# Side-chain swaps in a nanobody against a Roseobacteraceae membrane protein

The target is an integral membrane protein from the bacterial family Roseobacteraceae, possibly just one domain of it. Its binding site combines largely hydrophobic strands with a helical segment and loops bearing both nonpolar residues and arginines.

Target sequence: MFNLAKLSKGAVTLAVCMALTPAVFTAGPLIESRLFAVVSGTVVTGTRVDPRGMLFNVWFRKSRPCEFIGLAWYDGDVRLRIDFHPSLPVQPVPRTRPPGGQAAGPWLLRGVESLQGTRAVTLHRCHPLWLTISEFYGH

Starting nanobody: QLQLVESGGGLVQAGGSMRLSCAASGTFDIFEAGWHRQAPGKQRELVAKISDDYTKYDDSVKGRFTISRDNTKNTVYLQMNSLKVEDTAVYYCAAIALDDLGKFYWGQGTQVTVSS

In silico complex, binder last:
């Protein structure tokens, strides 16, 4: 009475779906960050030393209307603190910029005397599956 | 793989205080961490989160709960004051790990029960 071919097709289908899911969640973010970055073309201007670190302005292009989650700046393996509003004692929740050319600053990168050798990435939510990481500076 | 371990839950009387802790295993670069809660029969909801010295709170806990972070111990704390019976829930720690493709991780949860 059992149709073993139907049972094996259902089991194979489930097994394939379960195997493909980890691969998609592993490769998808990498492909997206390489081919569909949210921000690009960063230019840093007006660098100046501050007792707390480096002050500077930036220009960049935002290509997609994704929600801004945050920006991570590094000196080597060390995560640095960045203040988008250095005149404020408490940093407000970051806001999402529209697509297009964007000018920002002054920003304060704490704990360094130069931007040389540092790198940064941005983190955005473009869809519900994973966060999109884009190279921002120093790559 | 990042593992989050909650501690500090239990039973407390209304009006009391409790502090939850969430320790992250390993040396992951944690961008954002926070607390969510799920009451019986309800959907999981954000309670508080912290990232790069900014914080966000659910309106129902503003002024009563304080989130803080100790990066040297890779630990996030939730100080809960003036507890109400409606704060009864399973509290889950959550984090975004930058060096793991920005993945979102959950702890196993800790029960908080507020009795009247």
């Amino acid at each position: 009475m059992f149709n073993l071919a139907k049972l094996s097709k259902g089991a194979v289908t489930l097994a394939v779906c379960m195997a493909l899911t980890p691969a998609v969640f592993t490769a998808g973010p990498l492909i997206e960050s390489r081919l569909f970055a949210v921000v690009s073309g960063t230019v840093v201007t007006g660098t100046r030393v501050d007792p707390r670190g480096m002050l500077f302005n930036v220009w960049f292009r935002k290509s997609r209307p994704c929600e801004f989650i945050g920006l991570a700046w590094y000196d080597g393996d060390v995560r640095l603190r960045i203040d988008f509003h250095p005149s404020l004692p408490v940093q407000p929740v970051p806001r999402t910029r529209p697509p297009g050319g964007q000018a920002a600053g002054p920003w304060l990168l704490r704990g360094v005397e130069s931007l040389q050798g540092t790198r940064a990435v941005t983190l955005h939510r473009c869809h519900p599956l994973w966060l999109t990481i884009s190279e921002f500076y120093g790559h | 793989q990042l593992q989050l371990v909650e501690s500090g839950g239990g039973l407390v009387q209304a009006g009391g205080s409790m502090r939850l802790s969430c320790a992250a295993s390993g040396t992951f670069d944690i961008f954002e961490a926070g607390w969510h809660r799920q009451a019986p029969g309800k959907q999981r909801e954000l309670v508080a989160k912290i990232s790069d010295d900014y914080t966000k709170y659910d309106d129902s806990v503003k002024g009563r709960f304080t989130i803080s972070r100790d990066n040297t111990k890779n630990t996030v704390y939730l100080q809960m004051n003036s507890l109400k019976v409606e704060d009864t829930a399973v509290y889950y720690c959550a984090a975004i790990a930058l060096d793991d493709l920005g993945k979102f991780y959950w702890g196993q949860g800790t029960q908080v029960t507020v009795s009247s």

All structures and binding outcomes here are computed predictions, not laboratory measurements. Residues are numbered sequentially along each chain, not by an antibody scheme.

The nanobody binder meets the site with its three variable loops, CDR1, CDR2 and CDR3. Each step alters the template, meaning the best design so far, and is judged against it.

## 1. Isoleucine 96 to tryptophan

With isoleucine 96 swapped to tryptophan, the predicted result is a loss of binding relative to the template. Ile96, in CDR3, rests against target Leu131, whereas the variant cannot be placed reliably on the target. The indole ring is probably too bulky here.

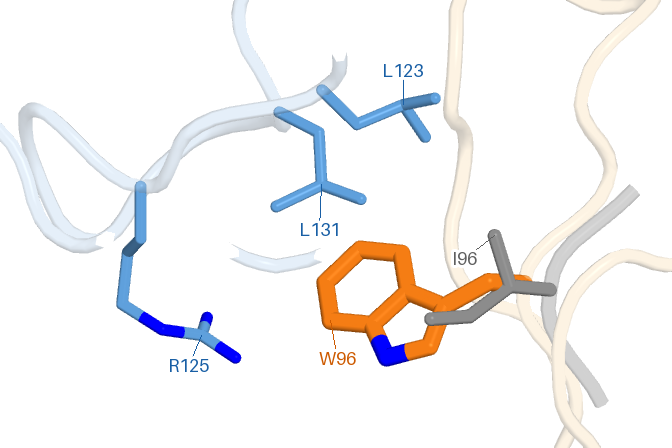
Isoleucine 96 (old side chain, gray) to tryptophan (new, orange), with target Leu123, Arg125 and Leu131 in blue. Each close-up shows one of several predicted models, with close polar atoms joined by dashes; the description keeps to bonds found in a majority of the models.

## 2. Tyrosine 54 to alanine, glycine 102 to tyrosine

Swapping tyrosine 54 to alanine and glycine 102 to tyrosine is predicted to lower binding. Tyr54 in CDR2 lies against target Pro94, and Gly102 in CDR3 grazes target Leu131 and Ile133. No dependable complex emerges, and the lost ring, the added ring or both could be responsible.

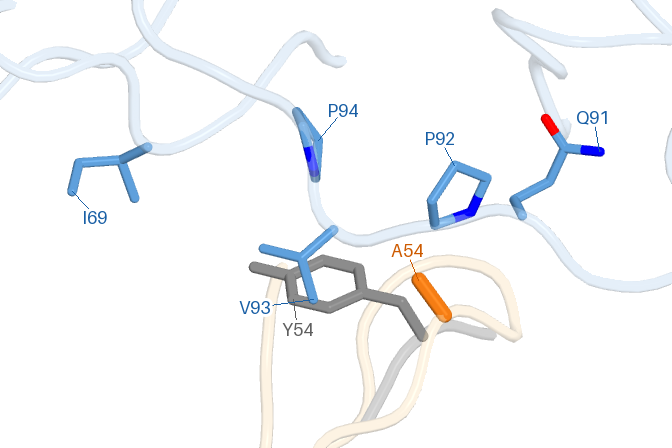
Tyrosine 54 to alanine, beside target Ile69 and Gln91 through Pro94.

## 3. Phenylalanine 28 to leucine, leucine 98 to tryptophan

For phenylalanine 28 to leucine with leucine 98 to tryptophan, we expect weaker binding than the template's. Phe28 in CDR1 has no lasting target contact, while Leu98 in CDR3 meets target Leu123. The variant's placement is uncertain. Crowding by tryptophan is plausible, but so is a change in the shape of CDR1.

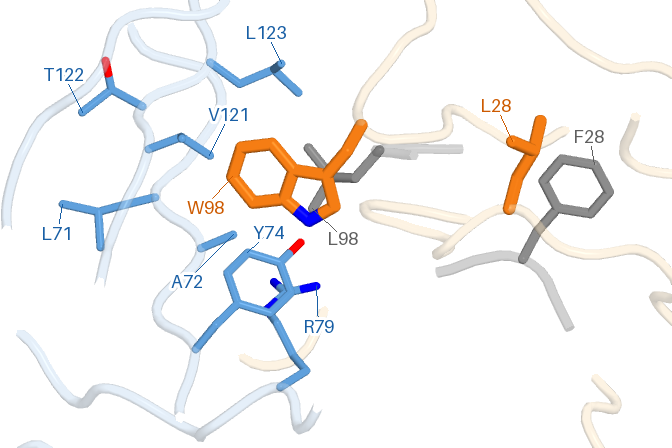
Leucine 98 to tryptophan and phenylalanine 28 to leucine, overlaid on the template's pose near target Tyr74, Arg79 and Leu123.

## 4. Isoleucine 30 to asparagine

For predicted binding, isoleucine 30 to asparagine is detrimental. Ile30 in CDR1 only brushes target Arg79, yet the variant finds no convincing position. So slight a contact does not explain the loss.

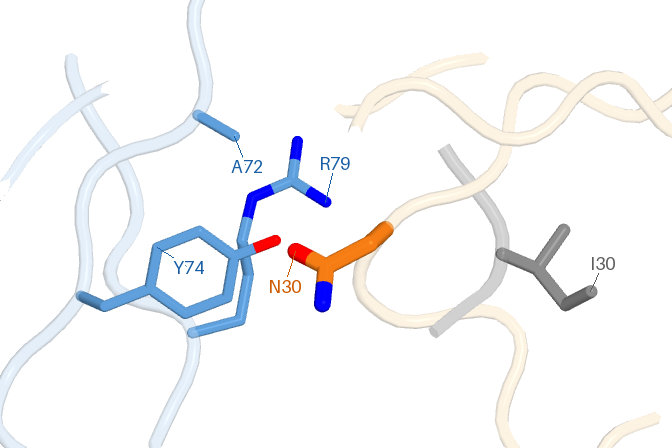
Isoleucine 30 to asparagine, overlaid on the template's pose near target Ala72, Tyr74 and Arg79.

## 5. Leucine 101 to aspartate

When leucine 101 is swapped to aspartate, computed affinity falls. Leu101 in CDR3 sits against target Leu30, and with aspartate the binder's position becomes unclear. A carboxylate probably sheds water at too high a cost beside this nonpolar surface.

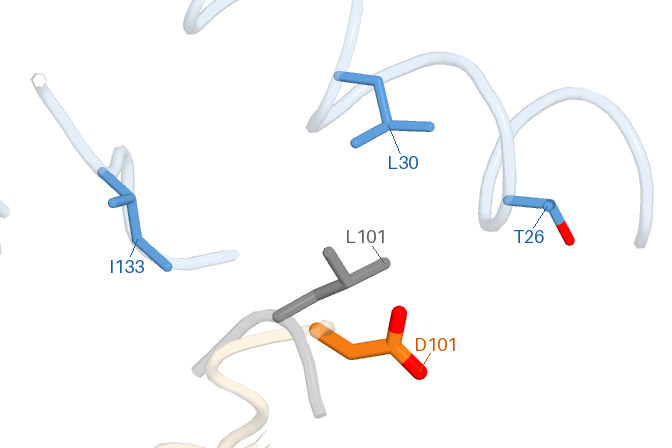
Leucine 101 to aspartate, with target Thr26, Leu30 and Ile133.

## 6. Leucine 101 to tyrosine

Taken alone, leucine 101 to tyrosine is predicted to leave binding about as tight as the template's. The ring keeps the contact with target Leu30 and also reaches target Pro29. This position seems to need nonpolar surface more than one particular shape. The template keeps leucine.

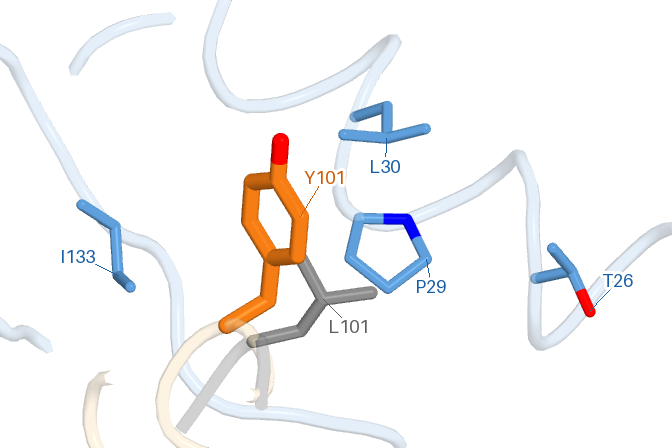
Leucine 101 to tyrosine, with target Thr26, Pro29, Leu30 and Ile133.

## 7. Aspartate 53 to asparagine

For aspartate 53 to asparagine, the modelled result is a gain in binding over the template. Asp53 in CDR2 scarcely reaches target Arg81, whereas Asn53 hydrogen-bonds to the backbone of target Ile82. An amide can donate a hydrogen bond and a carboxylate cannot, which may explain the gain. This variant becomes the template.

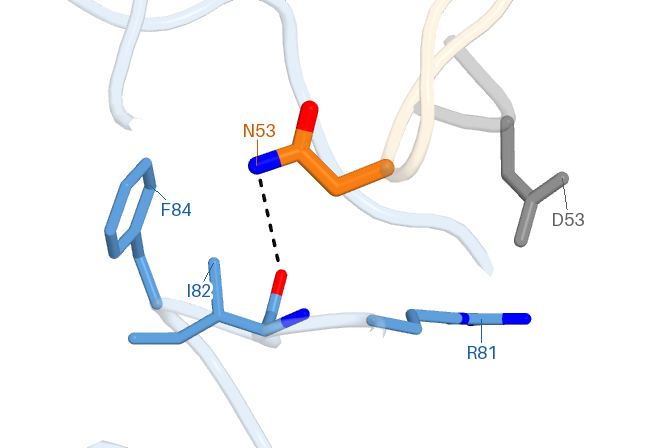
Aspartate 53 to asparagine, with target Arg81, Ile82 and Phe84.

## 8. Glycine 102 to proline

Swapping glycine 102 to proline is predicted to raise binding greatly. In the current template, Gly102 shares a backbone hydrogen bond with target Leu131. Proline keeps that bond and settles its ring against target Leu131 and Ile133, while binder Ile30 gains a backbone hydrogen bond to target Arg79. The ring probably both covers nonpolar surface and stiffens CDR3 in a suitable shape. Pro102 is carried forward.

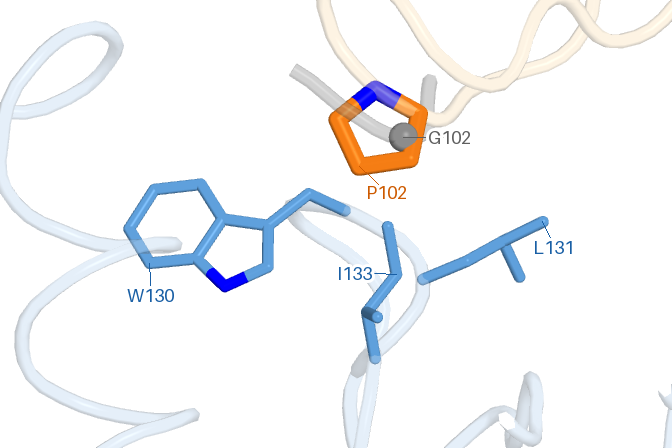
Glycine 102 to proline, with target Trp130, Leu131 and Ile133.

## 9. Asparagine 53 and tyrosine 54 to glycine

With both asparagine 53 and tyrosine 54 swapped to glycine, we expect much weaker binding than the template's. In this template Asn53 only skims target Ile82 and Gln91, but Tyr54 presses on target Gln91, Val93 and Pro94. The glycines make only glancing contacts, and the binder shifts. Its Asp52 loses a salt bridge to target Arg79, and its Ile30 loses the backbone bond to that residue. New contacts, including a salt bridge from binder Glu32 to target Arg125, apparently do not compensate.

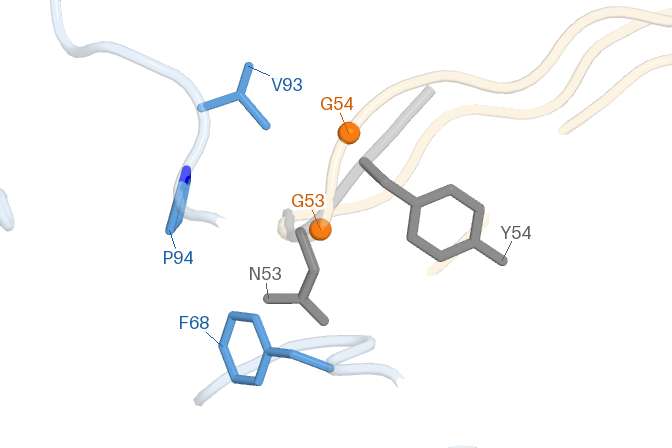
Asparagine 53 and tyrosine 54 to glycine, with the template overlaid on the new pose near target Phe68, Val93 and Pro94.

## 10. Tyrosine 54 to isoleucine

Tyrosine 54 to isoleucine is detrimental to computed binding. Isoleucine still meets target Val93 and Pro94 but trades target Gln91 for Phe84, and binder Ile30 and Asp52 each lose a contact with target Arg79. A branched side chain may fit this loop less well than a long, flat one.

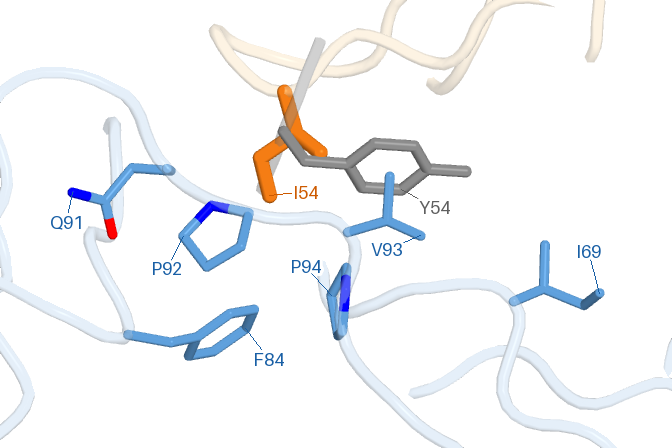
Tyrosine 54 to isoleucine, with target Phe84, Gln91, Val93 and Pro94.

## 11. Phenylalanine 31 to tyrosine

When phenylalanine 31 is swapped to tyrosine, predicted affinity roughly holds. Either ring at this CDR1 position lies across target Gly70, Leu71 and Ala72. Tyrosine adds a hydrogen bond to the backbone of target Leu71, and binder Leu101 picks up target Trp130. The new bond may only repay the cost of taking the hydroxyl out of water. The template keeps phenylalanine.

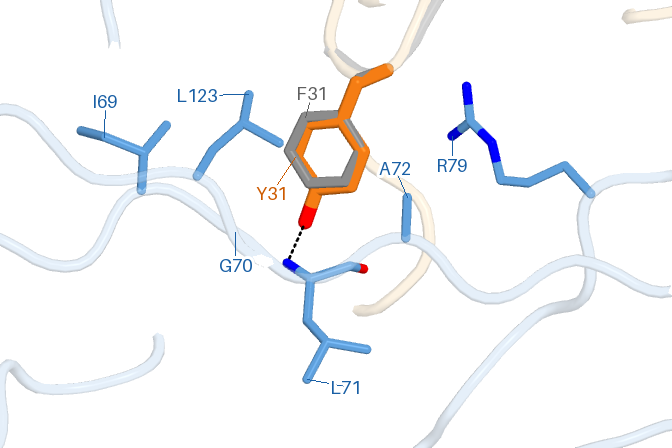
Phenylalanine 31 to tyrosine, with target Gly70, Leu71 and Ala72.

## 12. Tyrosine 54 to valine

Taken alone, tyrosine 54 to valine gives a variant expected to bind less tightly than the template. Valine retains target Val93 but gives up target Gln91 and Pro94, presumably because it is too short to span the loop.

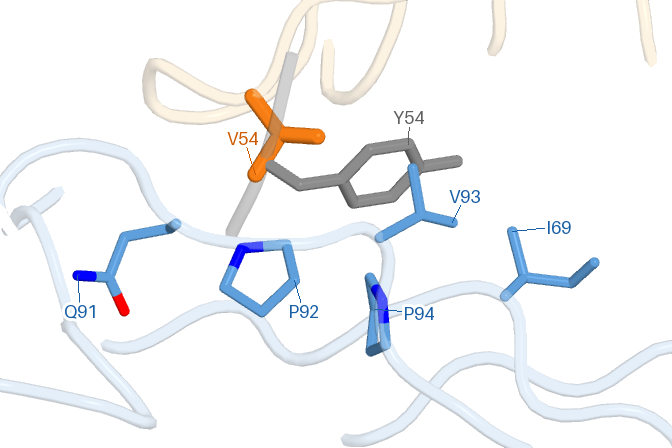
Tyrosine 54 to valine, beside target Ile69 and Gln91 through Pro94.

## 13. Leucine 98 to glutamine

For leucine 98 to glutamine, the computed result is a large loss of binding relative to the template. Leu98 nestles against target Leu123, while the variant has no trustworthy bound arrangement. A polar amide is likely a poor substitute in this hydrophobic contact.

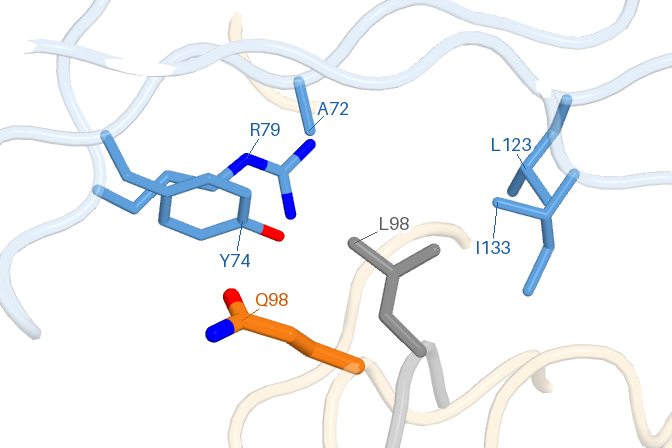
Leucine 98 to glutamine, with target Ala72, Tyr74, Leu123 and Ile133.

## 14. Proline 102 to valine

Swapping proline 102 to valine is predicted to lower binding sharply. Valine still contacts target Leu131 and Ile133 and adds target Leu123. However, the backbone hydrogen bond with target Leu131 disappears, as does the one from binder Ile30 to target Arg79. Backbone geometry appears to matter more here than extra hydrophobic contact.

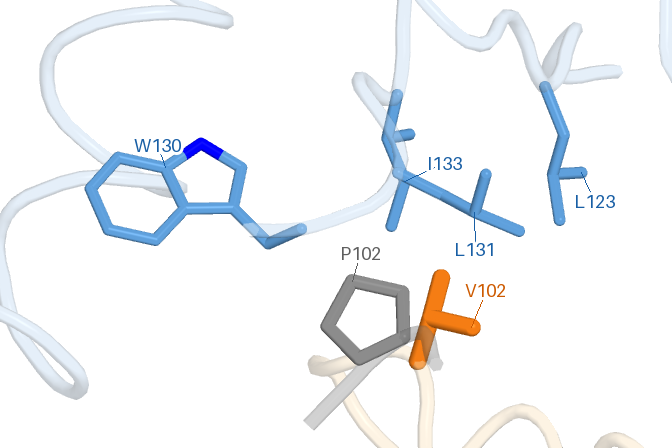
Proline 102 to valine, with target Leu123, Trp130, Leu131 and Ile133.

## 15. Phenylalanine 31 to tyrosine, phenylalanine 104 to methionine

For phenylalanine 31 to tyrosine with phenylalanine 104 to methionine, we expect stronger binding than the template's. Tyr31 repeats its contacts from step 11 and now also reaches target Leu123. In CDR3, Phe104 grazes target Arg125, whereas Met104 has no consistent target contact. Since tyrosine alone is neutral, methionine seems to contribute, by itself or in combination, though its contacts do not show how. Both swaps are kept.

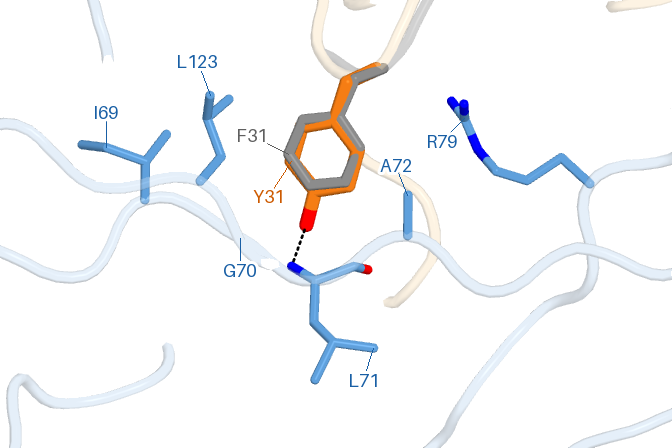
Phenylalanine 31 to tyrosine, with target Gly70, Leu71, Ala72 and Leu123.

## What the target asks of a binder

The best design in the series carries Tyr31, Asn53, Pro102 and Met104, and its predicted binding is far better than the starting nanobody's.

Final sequence: QLQLVESGGGLVQAGGSMRLSCAASGTFDIYEAGWHRQAPGKQRELVAKISDNYTKYDDSVKGRFTISRDNTKNTVYLQMNSLKVEDTAVYYCAAIALDDLPKMYWGQGTQVTVSS

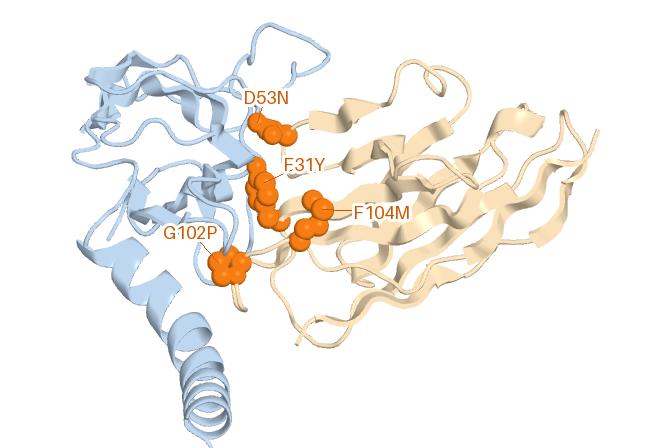
The final complex, with the target pale blue, the binder pale orange and the side chains that differ from the start as orange spheres.

In the binder's CDR3, the predictions favor a hydrophobic face: Ile96 against target Leu131, Leu98 against target Leu123, and leucine or tyrosine at 101. They strongly favor proline at 102, which covers target Leu131 and Ile133 while preserving a backbone hydrogen bond.

In CDR1, they favor isoleucine at 30 and an aromatic ring at 31 over target Gly70 to Ala72, best as tyrosine paired with binder Met104. In CDR2, they favor a neutral amide at 53 near the backbone of target Ile82, and tyrosine at 54 along target Gln91 to Pro94. Binder Asp29 and Asp52 form salt bridges with target Arg79, although no swap tests them.

The predictions disfavor tryptophan at binder position 96, asparagine at 30, glutamine at 98, aspartate at 101, smaller aliphatic side chains at 54, and extra contact at 102 gained at the cost of the backbone bond.